Nanobody substitutions against a DUF5678 domain-containing protein

The target is a DUF5678 domain-containing protein from Planctomycetota: MNMQEFLKNRQQFCPDELAKYAGKFVAWSPDGSRILASDDDEFRLDATIKASGHDPADVLVSFVPYPDEVILGGGGIVE

The starting nanobody, numbered sequentially along its chain, is: QVQLVESGGGSVQAGGSLRLSCAASGSGLRINLAGWFRQAPGKEREGVAALEAAGGIPYYANSVKGRFTVSLDNAKNTVYLQMNSLKPEDTALYYCAAEVLARGETPGDYELDYWGQGTQVTVSA

Structure prediction before any mutation:
């Protein structure tokens, strides 16, 4: 999995579609072009990742923040 | 010319914590995208975490989720990697990388143009 390729493909993902996952953890396809799974619990994603035919070890996980909210405890921008 | 300077590496026992820092040198600059990478001896370099400044969205390798936290302090142009519950398999040379934009530049293209020299993290059993 190539993080640079992931990030460039992720940049192309529709922002309105991503916003639908606000407040959830999402598993990204290894190339960053699709969301494979979402869940309130980031560890439950592993079963869904496997069911989609992907190795959890090749997948990136992110937390999707609510719009205009600073993320605490899960990473993000601090001041 | 932008330089990234890592710090915070060291040796800890399993279960310990470390916080890596990566400061971007220069004035009138902002970090648009940051990444943390690691390379253990004899292994390929792998992405560990990334952070988009727009929206503050973090990304984590599945192997570090729940244990590592990436963050950005815009005022200091410094990216952090908080590493908790460290395991021996986390032992590696850790690099930061970033896309840094000058004031007035067009929005970035998500290219990680600048790389630090790396800081060693060693976790003993």
């Amino acid at each position: 999995m190539n993080m640079q390729e992931f990030l460039k493909n992720r940049q192309q993902f529709c922002p309105d579609e991503l916003a639908k996952y606000a407040g959830k953890f999402v598993a990204w396809s290894p190339d960053g072009s699709r969301i494979l799974a979402s869940d309130d619990d980031e560890f439950r994603l592993d079963a869904t990742i496997k069911a989609s035919g992907h190795d959890p070890a090749d997948v990136l996980v992110s937390f999707v923040p609510y719009p205009d909210e600073v993320i605490l405890g899960g990473g993000g921008i601090v001041e | 010319q932008v330089q990234l300077v890592e710090s915070g590496g060291g040796s800890v026992q399993a279960g310990g914590s470390l916080r890596l820092s990566c400061a971007a040198s220069g004035s009138g600059l902002r970090i648009n995208l940051a990444g943390w990478f690691r390379q253990a001896p004899g292994k390929e370099r792998e992405g560990v975490a990334a952070l988009e400044a727009a929206g503050g969205i973090p990304y984590y390798a599945n192997s570090v989720k729940g244990r590592f936290t990436v963050s950005l302090d815009n005022a200091k142009n410094t990216v952090y990697l908080q590493m908790n519950s460290l395991k021996p398999e986390d032992t590696a040379l850790y690099y930061c990388a970033a896309e840094v934009l000058a004031r007035g530049e067009t929005p970035g293209d998500y290219e990680l143009d600048y790389w630090g020299q790396g800081t060693q993290v060693t976790v003993s059993a």

Every structure and every effect on binding here is a computed prediction, not a measurement.

What does Pro58→Ile/Tyr59→Arg do to the nanobody's CDR2? Pro58 only grazes the target, while Tyr59 rests against target Phe6, Arg10, Trp28 and Ser62 and hydrogen-bonds to Arg10. Predicted binding is far weaker, with no reliable pose. Arginine may suit this largely aromatic site poorly, especially beside another positive charge, though Ile58 could share the blame. The starting design remains the template, the best so far, on which each step builds.

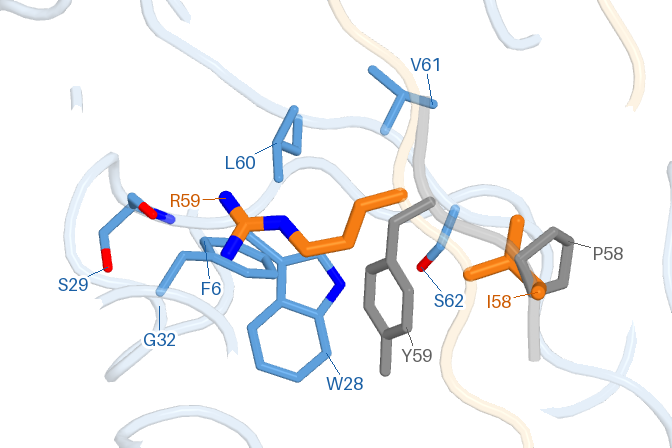
Pro58→Ile/Tyr59→Arg laid onto the template's pose near target Phe6, Trp28 and Ser62, with old side chains gray, new ones orange and target residues blue. Dashes in these pictures mark polar contacts in a single prediction; the text follows the consensus of the predictions, so the two can differ.

And Tyr59→Trp/Asp109→Val? This enlarges the ring beside target Phe6 and Trp28 and replaces a CDR3 residue whose backbone bonds to target Lys8. The variant scores far below the template and has no dependable placement. Tryptophan may be too bulky, but the valine's effect cannot be separated.

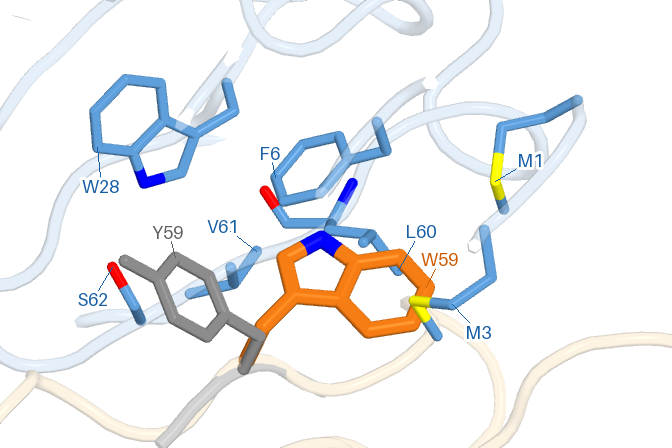
Tyr59→Trp, overlaid on the template's pose, with target Phe6, Trp28 and Leu60.

How does Leu51→Ser/Tyr59→Asp/Glu111→Tyr fare? Besides Tyr59, it alters Leu51, which brushes target Gly76 and Ile77, and Glu111, which forms a salt bridge with target Lys8. Predicted affinity is much lower, and the complex is uncertain. Giving up an aromatic ring, a hydrophobic side chain and a charge pair together may be too much.

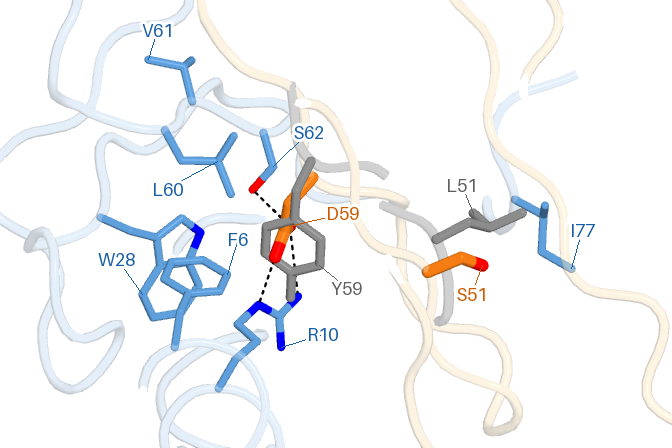
Leu51→Ser/Tyr59→Asp with target Phe6, Arg10, Trp28 and Ile77.

What about Leu33→Ser/Leu51→Phe? Leu33, in CDR1, lies against target Leu7, and Leu51 sits loosely near target Ile77. The variant ranks about level, so the template stays. Ser33 hardly reaches Leu7 and the Glu111 salt bridge disappears, but Phe51 settles against Ile77, perhaps offsetting those losses.

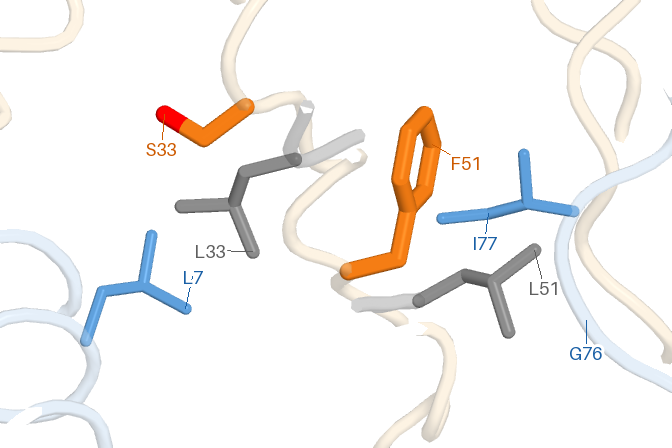
Leu33→Ser/Leu51→Phe with target Leu7, Gly76 and Ile77.

What follows from Leu33→Val/Gly108→Ser? Leu33 meets target Leu7, and the backbone of Gly108, in CDR3, bonds to target Gln11. Predicted binding is stronger, and this becomes the template. Val33 only skims Leu7, Ser108 holds no steady contact, and Glu111 loses its salt bridge. However, binder Tyr59 gains target Leu7 and Leu60, and binder Pro58 makes a backbone bond to target Ser62. A smaller residue at 33 may let CDR2 sit closer, though neither substitution is tested alone.

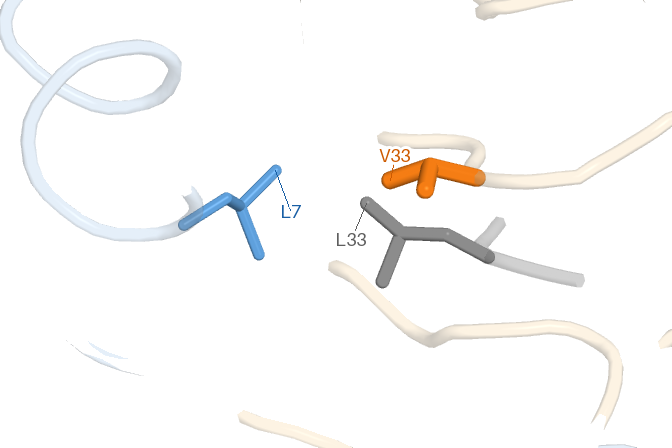
Leu33→Val beside target Leu7.

Does Arg103→Gly matter? This CDR3 arginine has no lasting contact with the target. Predicted affinity is essentially unchanged, and the template is kept. Glycine makes no contact either, suggesting that this side chain contributes little to the interface.

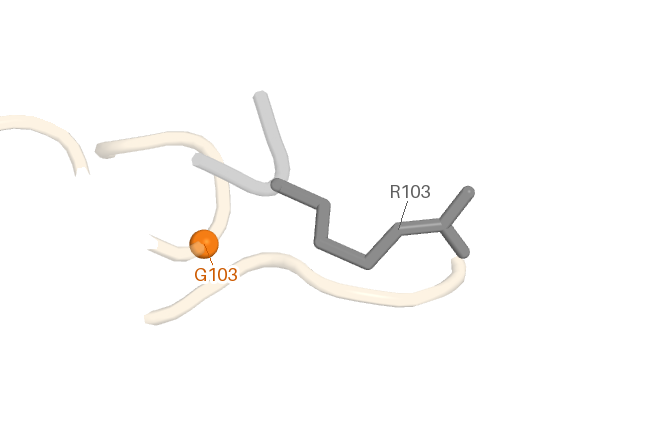
Arg103→Gly, with no target residue near enough to draw.

What happens with Gly56→Ile, at a CDR2 position also lacking steady contact? The variant ranks lower. Ile56 reaches target Leu72, but binder Ile57 leaves target Pro65, and Tyr59 loses target Leu7 and Leu60. Glycine permits backbone turns that branched residues resist, so isoleucine probably disturbs its neighbours in the loop.

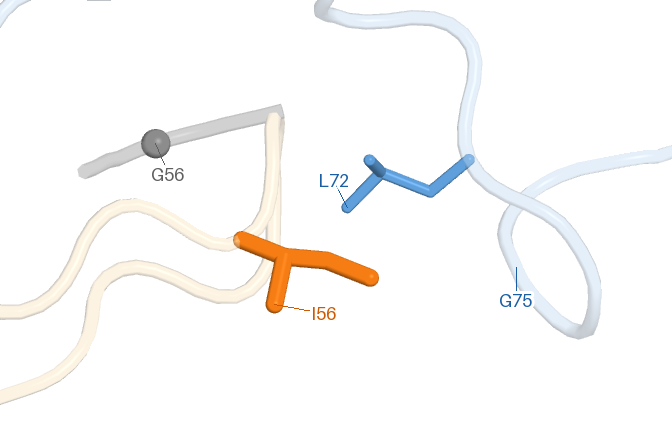
Gly56→Ile near target Leu72 and Gly75, with the old binder laid onto the new pose.

How about Glu52→Arg/Tyr59→Phe? Glu52 paired with target Arg10 in the starting design but has no steady partner now, while Tyr59 lies among target Phe6, Trp28 and Leu60 and still bonds to Arg10. Predicted binding is much weaker, and no credible pose emerges. Phenylalanine lacks the hydroxyl, and Arg52 may repel Arg10; either could be responsible.

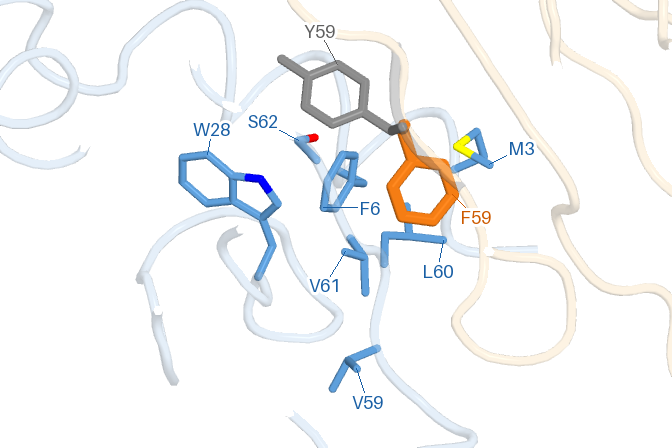
Tyr59→Phe, overlaid on the template's pose, with target Phe6, Trp28 and Ser62.

Where does Tyr110→Arg/Leu112→Phe take CDR3? Tyr110 covers target Leu7 and Gln11, and Leu112 just grazes target Met3. The result scores below the template. Phe112 meets target Gln4 and Leu7, but Arg110 finds no stable partner and the pose shifts. The tyrosine's flat ring probably helps seat the loop on this helix.

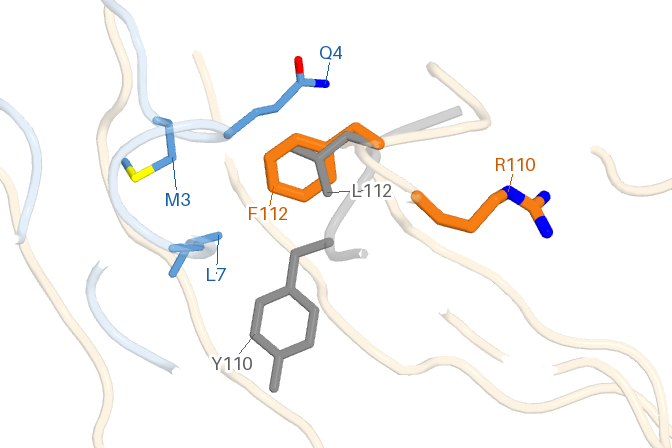
Tyr110→Arg/Leu112→Phe near target Met3, Gln4 and Leu7, with the old binder laid onto the new pose.

What comes of Gly55→Arg/Asp113→Asn? Gly55, in CDR2, is only lightly in touch with target Ile71, and Asp113, in CDR3, has no steady contact. Predicted affinity is higher, and both substitutions enter the template. Arg55 hydrogen-bonds to the backbone of target Arg10, while Asn113 stays unengaged. Binder Asp109, Tyr110 and Leu112 gain contacts along the same helix, although Tyr59 loses its hydrogen bond. Arginine's long reach may help, but so may the removal of a charge at 113.

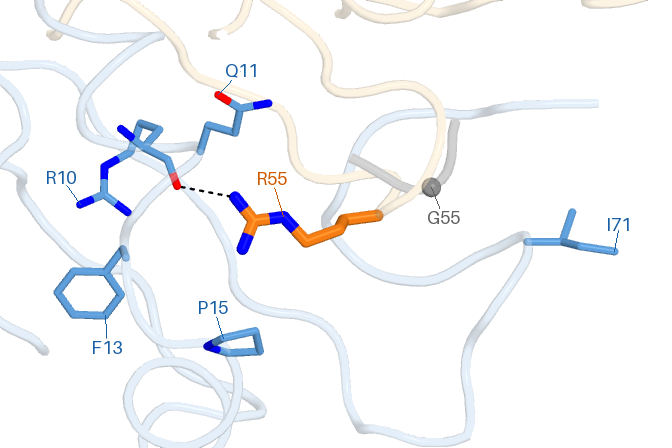
Gly55→Arg with target Arg10, Gln11, Phe13 and Ile71.

What would Val33→Phe/Ala53→Leu/Ser108→Asn do? Val33 now rests on target Leu7, Ala53 in CDR2 brushes target Val78, and the Ser108 backbone now bonds to target Gln11. This variant ranks far lower. Phe33 still meets Leu7, Leu53 scarcely touches target Ile77, and Asn108 loses the bond. Binder Leu112 also comes off Leu7, so crowding there is one plausible cause.

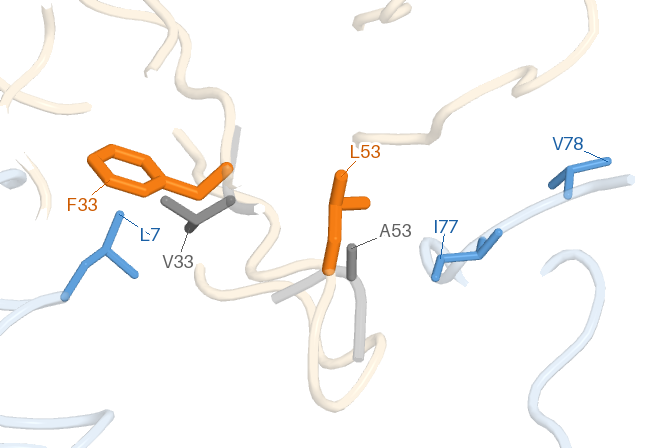
Val33→Phe/Ala53→Leu with target Leu7, Ile77 and Val78.

And Arg55→His/Leu112→His? Arg55 bonds to the backbone of target Arg10, while Leu112 lies on target Leu7 and bonds through its backbone to target Gln4. Predicted binding is far weaker, without a trustworthy pose. Histidine has less reach than arginine and is more polar than leucine, so both sites may suffer.

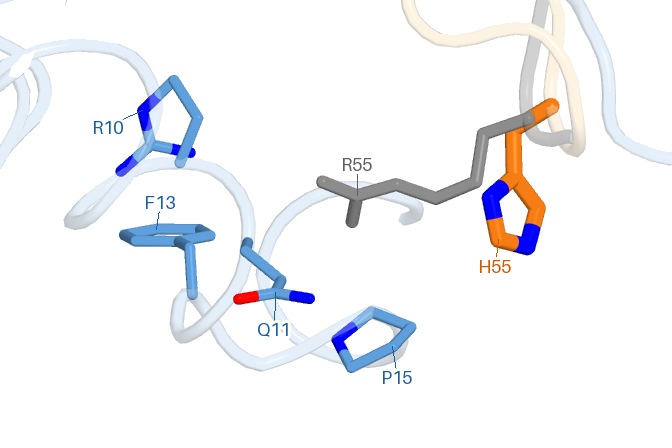
Arg55→His, overlaid on the template's pose, with target Arg10, Gln11 and Phe13.

How does the interface respond to Ile57→His/Asp109→Glu? Ile57 skims target Leu18 and Ser62, and Asp109 sits against target Lys8. The variant scores well below the template and cannot be placed reliably. A polar ring may be unwelcome near Leu18, or the longer acid may fit poorly; no contacts are available to decide.

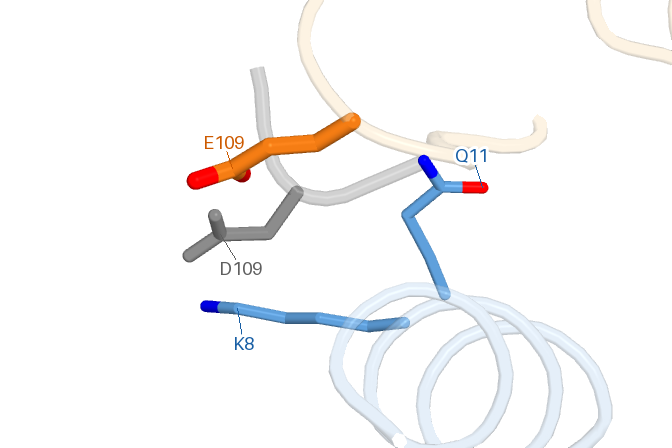
Asp109→Glu with target Lys8 and Gln11.

What does Pro58→Ala do by itself? The proline lies against target Gly75, and its backbone bonds to target Ser62. Predicted affinity is higher, making this the new template. Ala58 keeps both interactions, and binder Tyr59 gains contact with target Leu60. A small residue free of proline's ring may let the strand settle better, which would also fit the poor showing of the variant with bulky Ile58.

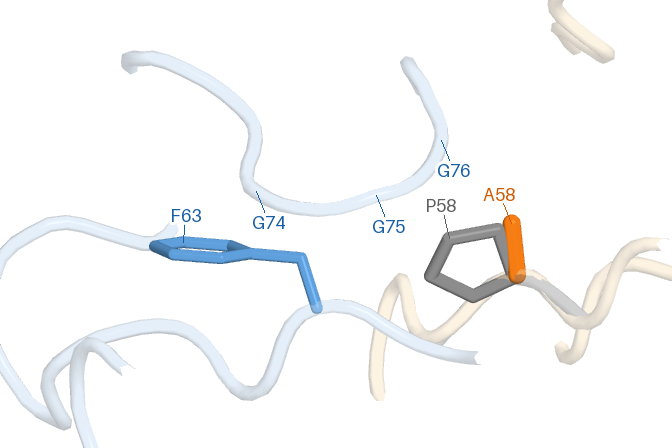
Pro58→Ala with target Phe63, Gly74, Gly75 and Gly76.

What about Ile57→Met/Arg103→Ile/Ser108→Gly? Ile57 now touches target Pro65, Arg103 remains unengaged, and the Ser108 backbone bonds to target Gln11. The variant ranks higher, and all three substitutions are carried forward. Met57 reaches target Leu18 and Val64, Ile103 makes no steady contact, and Gly108 preserves the bond. Binder Val70 also pairs its backbone with target Ile77. Flexible methionine plausibly fits this hydrophobic patch better, though its share is not isolated.

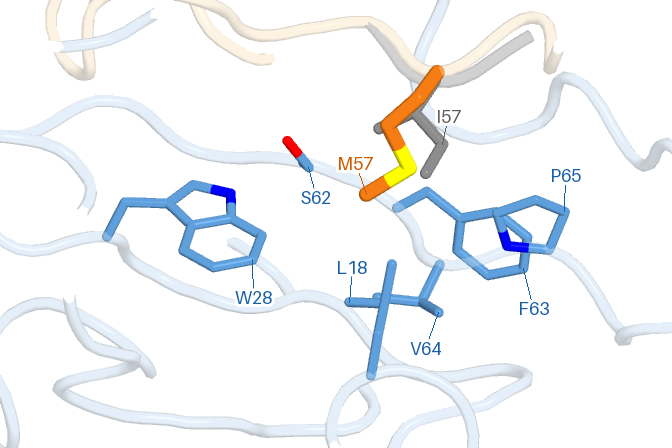
Ile57→Met with target Leu18, Val64 and Pro65.

What is the effect of Val33→Arg, where the valine rests on target Leu7? Predicted binding is much weaker. Arg33 still touches Leu7, but binder Leu51 loses target Gly76 and Val78, and binder Val70 loses its backbone pairing. A long, charged side chain beside leucine probably displaces the binder. With serine and valine accommodated and the phenylalanine variant faring badly, size seems to matter here.

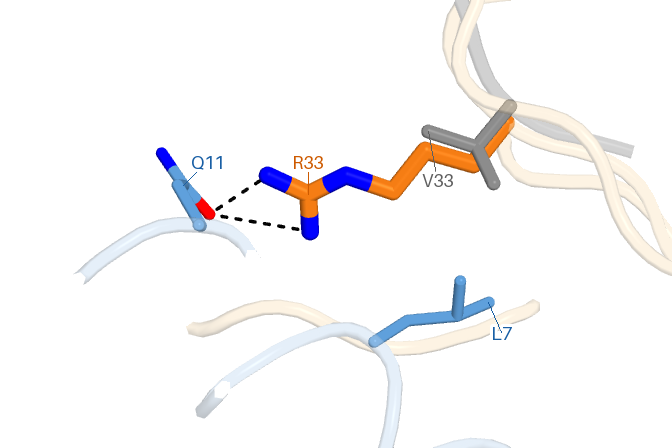
Val33→Arg with target Leu7 and Gln11.

How does Leu51→Phe/Gly56→Ala/Tyr59→Gln compare? Leu51 lies against target Gly76 and Val78, Gly56 grazes them, and Tyr59 contacts target Phe6, Arg10, Trp28 and Leu60. It scores below the template. Ala56 touches target Val70, but Phe51 has no steady contact and Gln59 keeps only Phe6 and Leu60. Binder Tyr60 and Val70 also lose bonds to the target's tail. Poorer packing at both 51 and 59 is a likely cause.

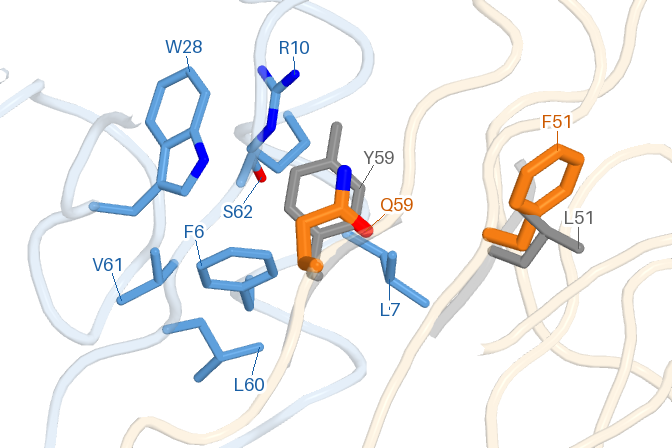
Leu51→Phe/Tyr59→Gln with target Phe6, Arg10, Trp28 and Leu60.

What results from Arg55→Tyr/Asp109→Asn? Arg55 bonds to the backbone of target Arg10 while lying near its positive charge, and Asp109 has a salt bridge and a backbone bond with target Lys8. Predicted affinity is about the same, so the template stands. Tyr55 moves against target Pro65, binder Glu52 pairs with Arg10, and Asn109 retains only the backbone bond. Gains and losses seem to cancel, suggesting that neither original charge is indispensable.

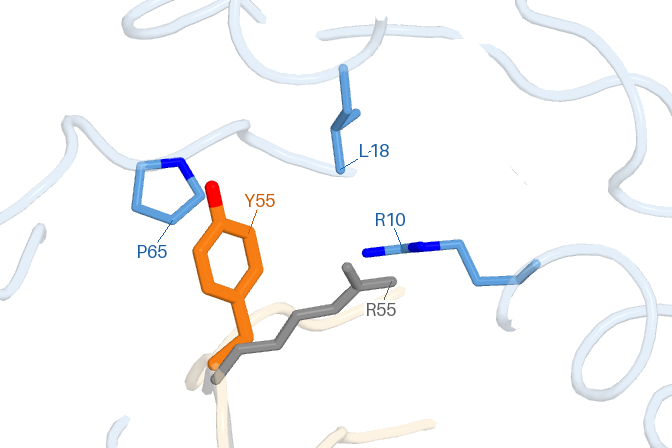
Arg55→Tyr with target Arg10, Leu18 and Pro65.

And Tyr59→Asp/Tyr110→Arg/Glu111→Gln? Tyr59 occupies the site around target Phe6 and Trp28, Tyr110 covers target Leu7 and Gln11, and Glu111 pairs with target Lys8. The variant ranks lower. Asp59 gains a salt bridge to target Arg10 and a bond to target Ser62 but leaves Trp28 and Leu60. Arg110 only brushes target Gln4, and Gln111 turns to Leu7 and Gln11. The new polar contacts apparently cannot repay the lost aromatic packing and Lys8 pairing.

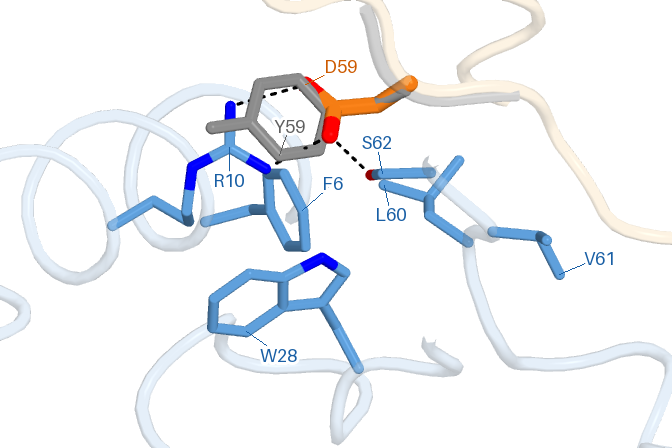
Tyr59→Asp with target Phe6, Arg10, Trp28 and Ser62.

The best design overall carries Leu33→Val/Gly55→Arg/Ile57→Met/Pro58→Ala/Arg103→Ile/Asp113→Asn, ranks far higher than the start and has a confidently predicted interface: QVQLVESGGGSVQAGGSLRLSCAASGSGLRINVAGWFRQAPGKEREGVAALEAARGMAYYANSVKGRFTVSLDNAKNTVYLQMNSLKPEDTALYYCAAEVLAIGETPGDYELNYWGQGTQVTVSA

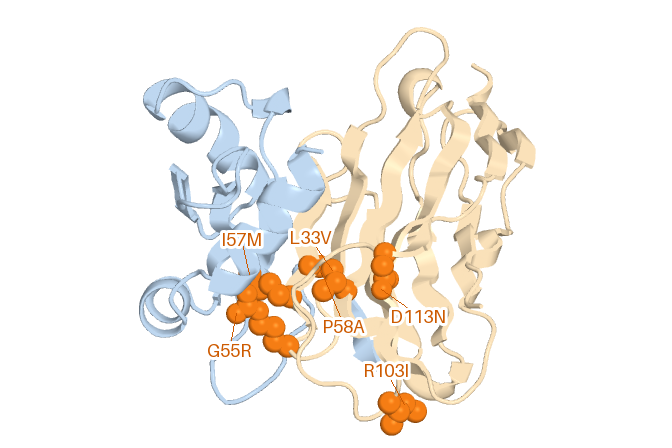
The whole final complex, with the target pale blue, the binder pale orange and side chains that differ from the start as orange spheres.

What, then, does this target want? The predictions favor tyrosine at binder position 59, against target Phe6, Arg10, Trp28 and Leu60. Every variant replacing it ranks lower, though each carries other substitutions too. Around it they favor glycine at 56, flexible hydrophobic methionine at 57, small alanine at 58 and leucine at 51. Position 55 accommodates arginine or tyrosine.

Along the target's first helix, the predictions favor compact Val33, aromatic Tyr110 and hydrophobic Leu112 around target Leu7, with acidic residues at binder 109 and 111 facing target Lys8. Position 103 appears tolerant. The framework, never varied here, also carries much of the modelled interface: binder Tyr60 and Asn62 pair with target Val61 and Val59, Lys65 forms a salt bridge with target Asp46, and binder Val70, Leu72 and Asn74 bond to the backbone of target Ile77 and Glu79.

The predictions argue against bulk or positive charge at 33, a large branched residue at 56, and trading either interface tyrosine at 59 or 110 for a charged residue, even one that makes a salt bridge.